The starting design is an 81-residue minibinder, and its target is a DUF3284 domain-containing protein from Lachnospiraceae.

Target sequence: MKVEKVLRAAPDEFFGVIEHSLRYEIEKYGGKAEGTYELCEGFCYDKKIRYKKKEYRMQTELKAFRPPHSYRVLMKSDLGNASVSYEILPNGEDEIRVIYREDTCDEDGNMNTSFGRELFGKMQAGRVKRRLSRMEKYIRSQRMD

Starting binder: SIEIVLSVYDQIDSHEDYIEAVKLDKLLERAANSEDGSFSKKDKAEVYKIIAYFEAKLKERGGNASADEILEKIKKLVDSN

The predicted pose of the binder on its target:
């Protein structure tokens, strides 16, 4: 699944939101203290997730971390695998083109019906579009302070 | 802060949605591969629970016409089999 959107932001402002969110997760849920780790390709952390009152382990591996332009992670759990990426391109004055990709590492399903996965893809595209708008709004609000 | 909410809830919700979508496709495939093309009572009940899950999520997230259209197709398929 891919979403592409032009935002009124600078590349480093947008990447900064991604990085801040990642550091928050690592420090709150990943068992690492601020200042004790370094974000680079190959960096891994684990967190616990809950699904239907059961607890599962999710491992996140940083596959690309190239501020302010490129971010990619691979997330693995017993519930499934996913890959998420942001590519951030300049788009003239005070604008960026953000290319978001989310792919499921699949079991290579030979399913004759794909309504569930199609439904998921449409819901995710809508959700990501709203997330990008929220990130833009946050960035713009921080400029006023 | 918005950053914290985006980090925690969006990732968790995405994972749950995917799991439910895969379960739905497995149940649909099981019915399609059955001798008469129908759902068992148990599988039909499980499909309706997954439909209810997605209906609730679409309502929480302010709707999505493309997703609603697909969800209606699934309902028609289940209701007729």
């Amino acid at each position: 699944m891919k979403v592409e959107k032009v935002l009124r932001a600078a590349p480093d402002e947008f990447f900064g939101v991604i990085e801040h969110s990642l550091r928050y997760e690592i420090e709150k849920y990943g068992g690492k203290a601020e200042g004790t780790y370094e974000l680079c390709e190959g960096f891994c952390y684990d967190k616990k997730i809950r699904y239907k009152k059961k607890e599962y382990r999710m491992q996140t591996e940083l596959k690309a971390f190239r501020p302010p332009h490129s971010y990619r992670v691979l997330m693995k759990s017993d519930l499934g695998n996913a890959s998420v990426s942001y590519e951030i391109l300049p788009n003239g004055e005070d604008e960026i083109r953000v290319i978001y990709r989310e792919d499921t590492c699949d079991e290579d399903g030979n399913m004759n019906t794909s309504f569930g996965r199609e439904l998921f893809g449409k819901m995710q595209a809508g959700r990501v579009k709203r997330r990008l708008s929220r990130m833009e709004k946050y960035i713009r609000s921080q400029r006023m302070d | 802060s918005i950053e914290i909410v985006l980090s925690v809830y969006d990732q968790i919700d995405s994972h749950e949605d995917y799991i439910e979508a895969v379960k739905l496709d497995k149940l649909l495939e099981r019915a399609a591969n059955s001798e008469d093309g129908s759902f068992s009572k148990k599988d039909k009940a499980e499909v309706y629970k997954i439909i209810a899950y997605f209906e609730a999520k679409l309502k929480e997230r302010g709707g999505n016409a493309s997703a609603d259209e697909i969800l209606e197709k699934i309902k028609k398929l289940v209701d007729s089999n």

The binder's first helix supplies most of the interface. Along it, H15 and I19 meet target L79, Y18 meets target T104 and F120, and D25 sits at the start of the target helix beginning with F115. The second and third helices cover that helix's F115, L119 and M123.

Every structure and binding effect described here is computed, and none is measured. We compare each mutant with the current lead, initially the starting design. Mutations always refer to the binder.

## F54M and L71E

Predicted affinity falls with F54M and L71E together. M54 keeps target M123 but trades L119 for F120, E71 gives up leucine's faint touch on L119, and the binder shifts. Poorer cover of this hydrophobic patch may be responsible, though we cannot separate the mutations.

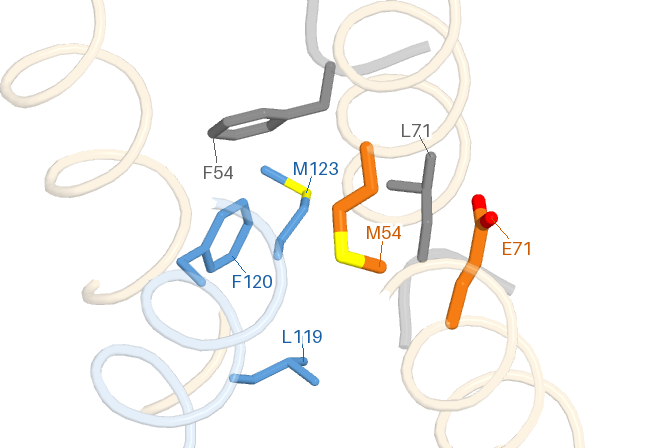
F54M and L71E beside target L119, F120 and M123, with old side chains gray, new ones orange and target residues blue. Throughout, dashed lines are the polar contacts of just the one model drawn; the text follows the consensus of the predictions, so the two can differ.

## D25G

D25G is predicted to be strongly deleterious, and the binder can no longer be placed reliably. D25 hydrogen-bonds to the backbone of target F115, G116 and R117 and forms a salt bridge with R117. A carboxylate suits the exposed amide groups at the start of a helix, and glycine presumably forfeits that cap.

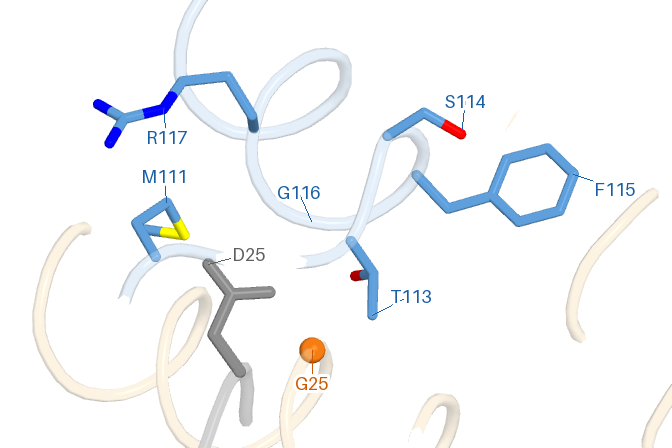
D25G near target F115, G116 and R117.

## A21G and L24M

With A21G and L24M, predicted binding is far weaker and the arrangement becomes uncertain. Both original residues rest against target G116. Glycine removes a snug methyl group and tends to destabilize helices, but methionine could also contribute.

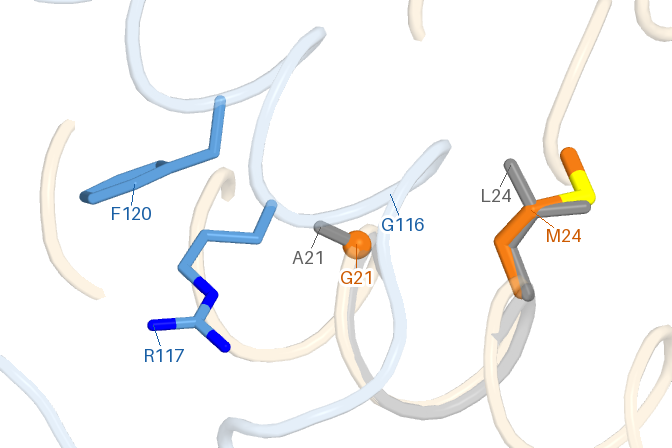
A21G and L24M near target G116, R117 and F120.

## L6D

The L6D mutant is far inferior by the score, with no dependable model of the complex. L6 lies in the binder's N-terminal loop and has no consistent partner on the target, so the contacts do not explain this result.

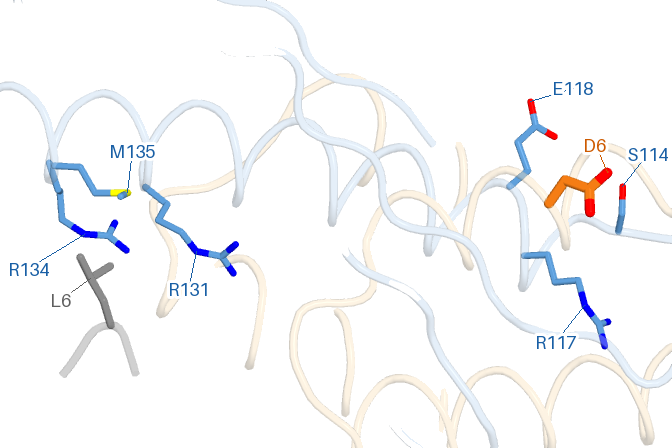
L6D laid onto the earlier design's pose, with target residues including R131, R134 and M135.

## D25F and K73L

Pairing D25F with K73L makes predicted affinity fall sharply and leaves the docking unresolved. K73 only grazes target F115. The likelier cause is phenylalanine, which can neither accept the aspartate's backbone hydrogen bonds nor pair with target R117.

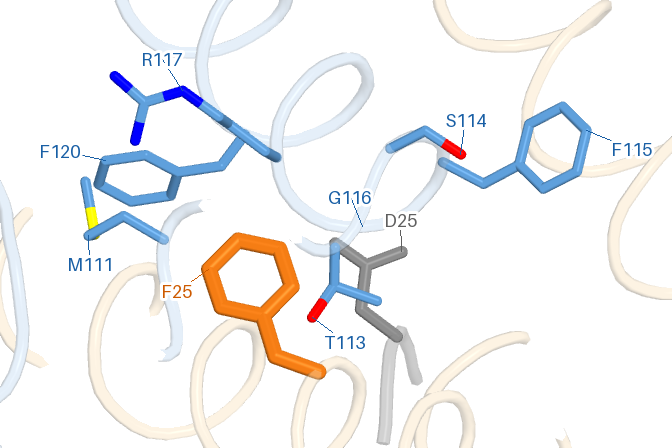
D25F near target S114, F115, G116 and R117.

## S14D, Y18M and S66A

The combination S14D, Y18M and S66A is predicted to be neutral. D14 retains the hydrogen bond to target Q124 and adds a salt bridge with R127. M18 keeps target T104 and F120 while reaching A82, and A66 stays against K122. Binder I70 and L77 lose contacts, perhaps offsetting the gains, and the lead stands.

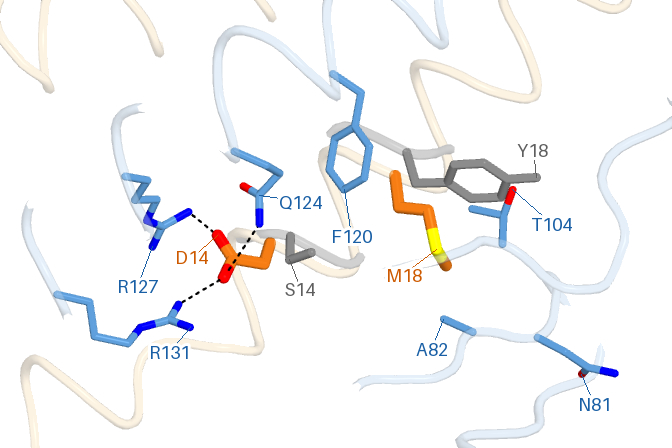
Y18M and S14D with target T104, F120, Q124 and R127.

## F54Y

F54Y is predicted to bind more weakly. The ring still lies against target L119 and M123, although binder L77 loses target F115. The added hydroxyl may be poorly accommodated in these nonpolar surroundings.

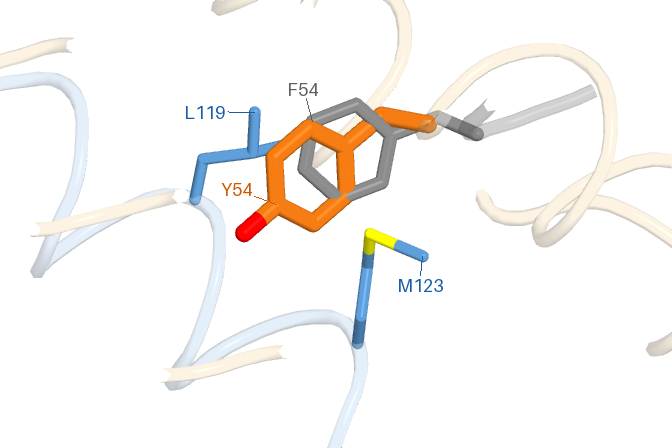
F54Y beside target L119 and M123.

## I74M

Predicted binding is weaker with I74M, and the binder's position becomes doubtful. I74, on the third helix, presses against target F115. A compact, branched side chain may fit that ring better than flexible methionine.

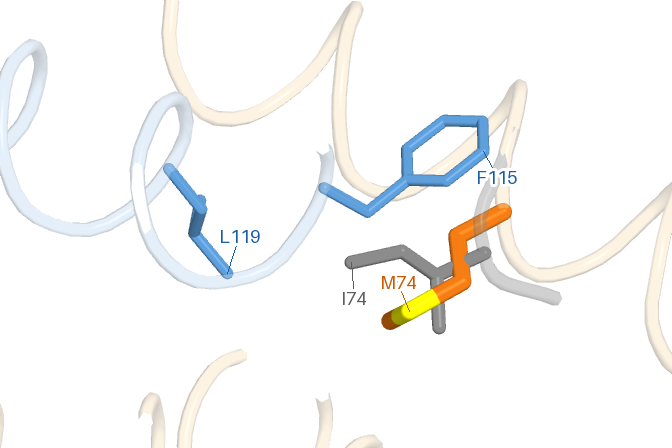
I74M beside target F115 and L119.

## I19M and D25F

Together, I19M and D25F are predicted to be strongly deleterious, yielding no trustworthy complex. I19 originally touches target Y51 and L79. Losing the aspartate cap could account for the whole effect, so we learn little about methionine at 19.

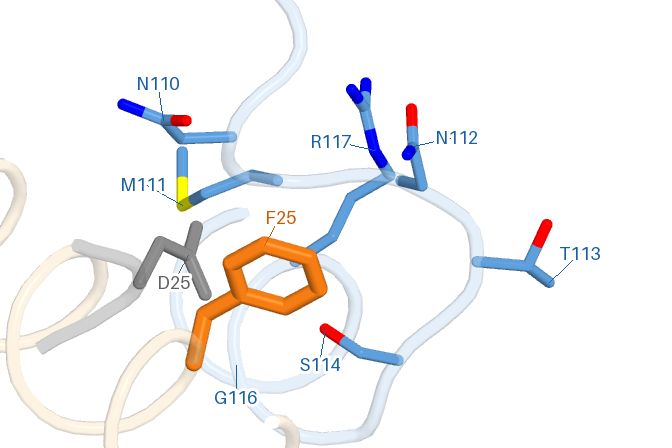
D25F near target M111, S114, G116 and R117.

## E3G, A21K and N64L

For E3G, A21K and N64L, predicted affinity falls steeply and no binding mode is clear. E3 has no regular partner, but lysine may crowd target G116, where alanine fits, and bring positive charge near R117. N64 hydrogen-bonds to the backbone of target K122, so its replacement may also matter.

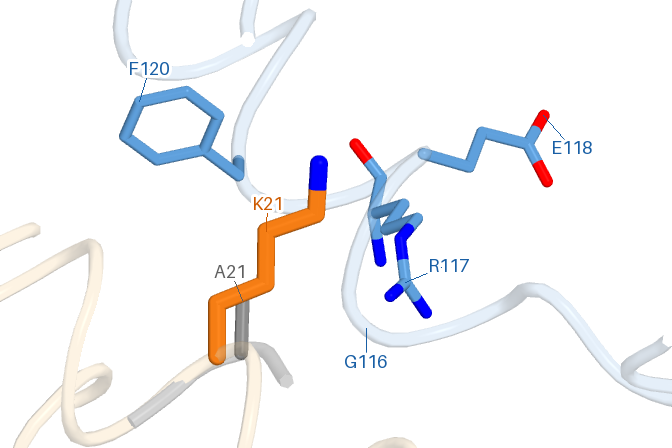
A21K laid onto the earlier design's pose, near target G116, R117 and F120.

## E3N, Y18H and D25S

The mutant carrying E3N, Y18H and D25S is predicted to bind far more weakly, and its placement is unreliable. Serine can hydrogen-bond, but is probably too short, and lacks the charge, to replace D25. Histidine also offers target T104 and F120 a smaller, more polar ring.

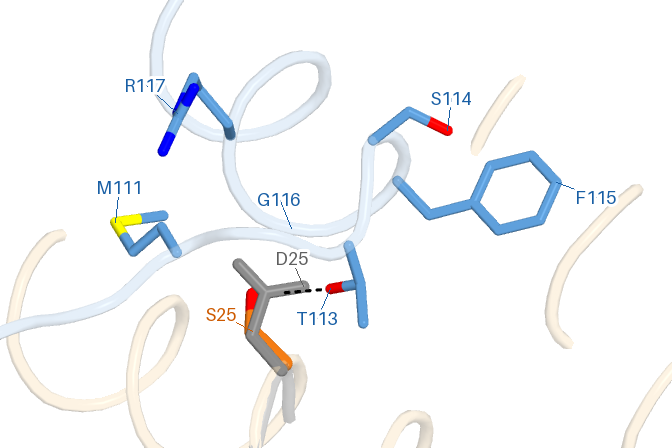
D25S near target F115, G116 and R117.

## I4W, D25L and K73F

I4W, D25L and K73F give much weaker predicted binding, with no settled orientation. I4 and K73 have little contact to lose. Leucine resembles aspartate in shape, suggesting that position 25 needs the carboxylate's chemistry, although the new aromatic rings could also interfere.

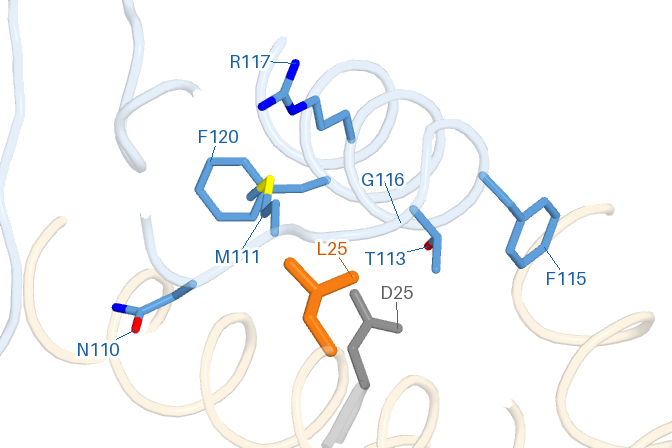
D25L near target F115, G116 and R117.

## I4L

I4L is predicted to be beneficial and becomes the current lead. Neither side chain holds a consistent target contact. Nearby, however, binder L6 gains a backbone hydrogen bond to target S21, and V8 reaches target E25 and K47, while the distant L77 loses target F115. The benefit seems indirect, perhaps through resettling of the N-terminal loop.

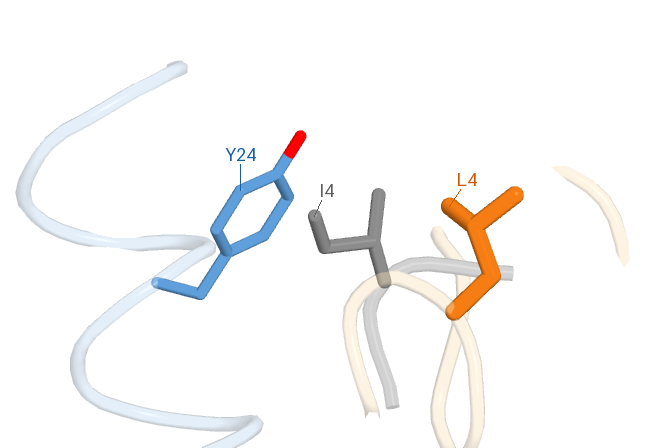
I4L with target Y24.

## I2N and A32K

Adding I2N and A32K leaves predicted affinity about the same, and neither is kept. N2 loses isoleucine's contacts with target V17, H20 and Y138, while position 32 stays out of contact. Gains elsewhere, including a salt bridge from binder D13 to target R127, may compensate.

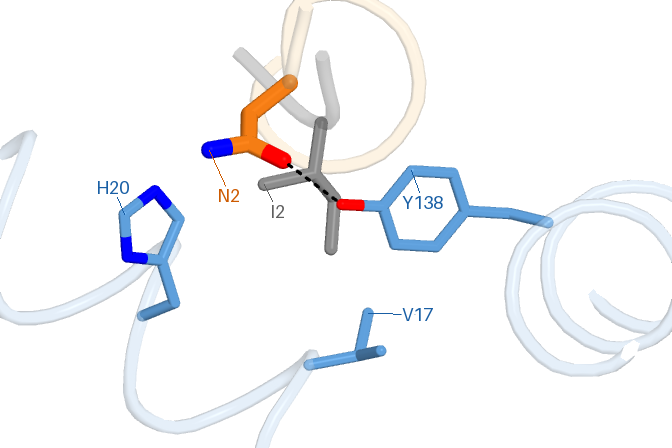
I2N with target V17, H20 and Y138.

## E3D, E16Y and L24M

Predicted binding is stronger with E3D, E16Y and L24M, and all three join the current lead. Whereas E16 touched target Y51, Y16 lies against Y56 and L79 and hydrogen-bonds to Y56, using both ring and hydroxyl. D3 lets go of target Y24, M24 stays on G116, and binder V8 and Y9 gain target I49.

Tyrosine is a plausible contributor, but is not tested alone. Methionine's acceptance here also points to A21G as the problem in their earlier pairing.

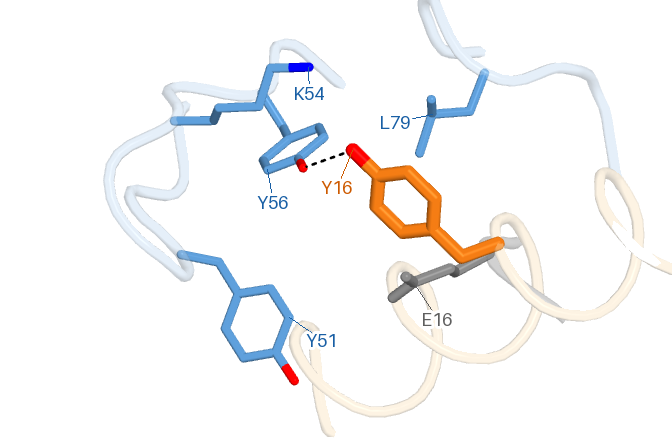
E16Y among target Y51, K54, Y56 and L79.

## D17Q

D17Q is predicted to be neutral and is not carried forward. Glutamine keeps target F120 and exchanges the R127 salt bridge for a hydrogen bond to Q124. One polar interaction apparently substitutes for the other.

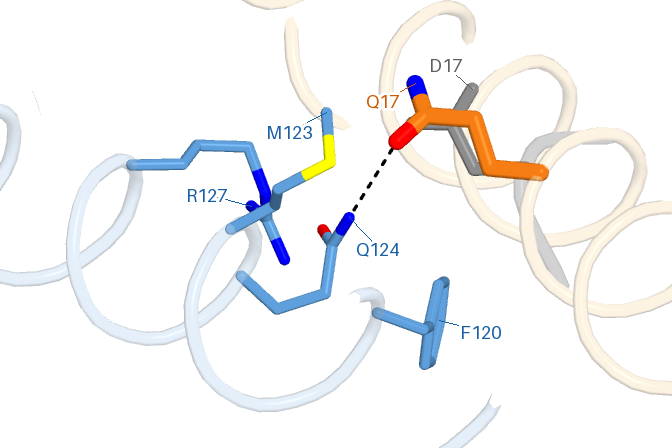
D17Q with target F120, Q124 and R127.

## L4F and Y9W

The L4F and Y9W mutant is inferior by the score. F4 loses leucine's contact with target Y138, present in the current lead, and only brushes R131 and R134. W9 retains target Y51 but loses I49. The larger side chains seem to fit less well, though either could be responsible.

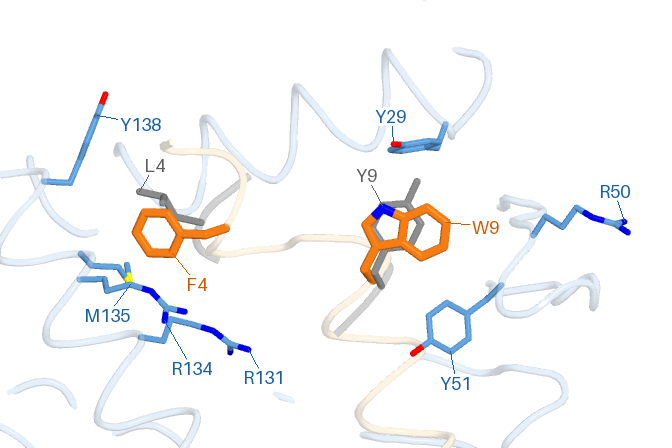
Y9W and L4F with target Y51, R131, R134 and Y138.

## I2N and H15F

Predicted affinity rises with I2N and H15F, which both enter the current lead. F15 keeps histidine's contacts with target L79 and G80 and extends to M58, N81 and A82, a largely nonpolar surface suited to a phenyl ring. N2 now hydrogen-bonds to target H20 and, through backbone, to S21. The earlier neutral pairing of I2N makes F15 the likelier source, but N2 sits differently here and may help too.

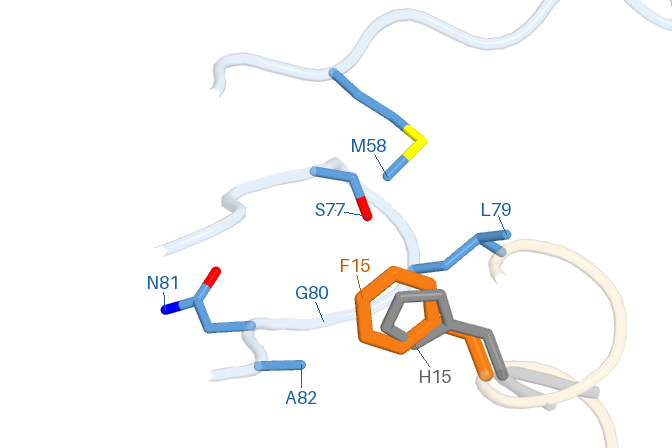
H15F among target M58, L79, G80, N81 and A82.

## R61I

R61I is predicted to be deleterious and is set aside. Isoleucine removes a positive charge near target R127, keeps the backbone hydrogen bond to R130 and touches M123, all apparently favorable. However, contact with R127 disappears, and binder N2 and L6 lose their hydrogen bonds to target H20 and S21. Those losses may outweigh the relief of repulsion.

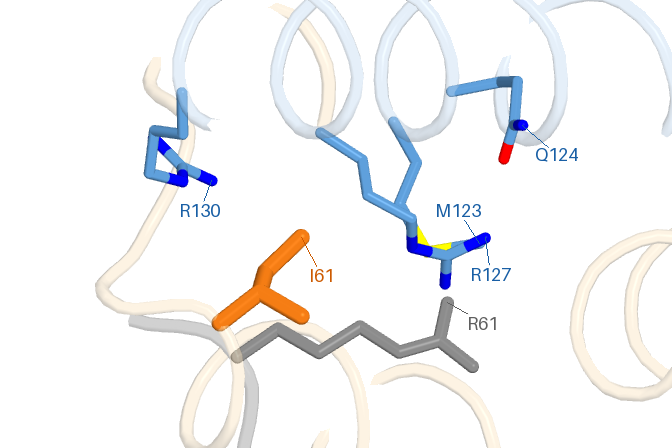
R61I with target M123, R127 and R130.

## What the target favors

The best design carries I2N, E3D, I4L, H15F, E16Y and L24M. It is predicted to bind far more tightly than the starting design, with a confidently modelled interface.

Final binder: SNDLVLSVYDQIDSFYDYIEAVKMDKLLERAANSEDGSFSKKDKAEVYKIIAYFEAKLKERGGNASADEILEKIKKLVDSN

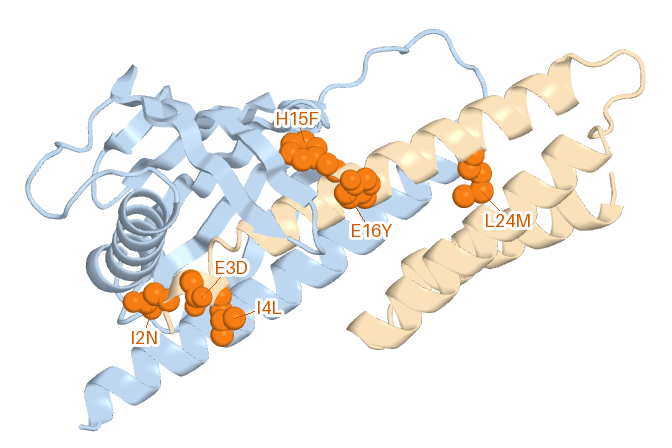
The whole final complex, with the target pale blue, the binder pale orange and side chains that differ from the start as orange spheres.

Above all, the predictions favor aspartate at binder position 25, capping the target helix at F115 to R117. Every mutant replacing it fares far worse, whether with glycine, serine, leucine or phenylalanine. Alanine at 21 appears to suit the close approach to target G116.

They also favor nonpolar cover for that helix, with F54 against target L119 and M123 and I74 against F115. On the target's strands and adjoining loop, the preferred design places phenylalanine at 15 by M58 and L79 and tyrosine at 16 by Y56, although both arrive alongside other mutations. Polar positions 14 and 17 appear more forgiving.

The N-terminal loop matters too, with leucine favored at 4 and aspartate disfavored at 6. Other changes to avoid are tyrosine at 54, methionine at 74, isoleucine at 61 and, less certainly, glycine or lysine at 21 and bulkier residues at 4 and 9.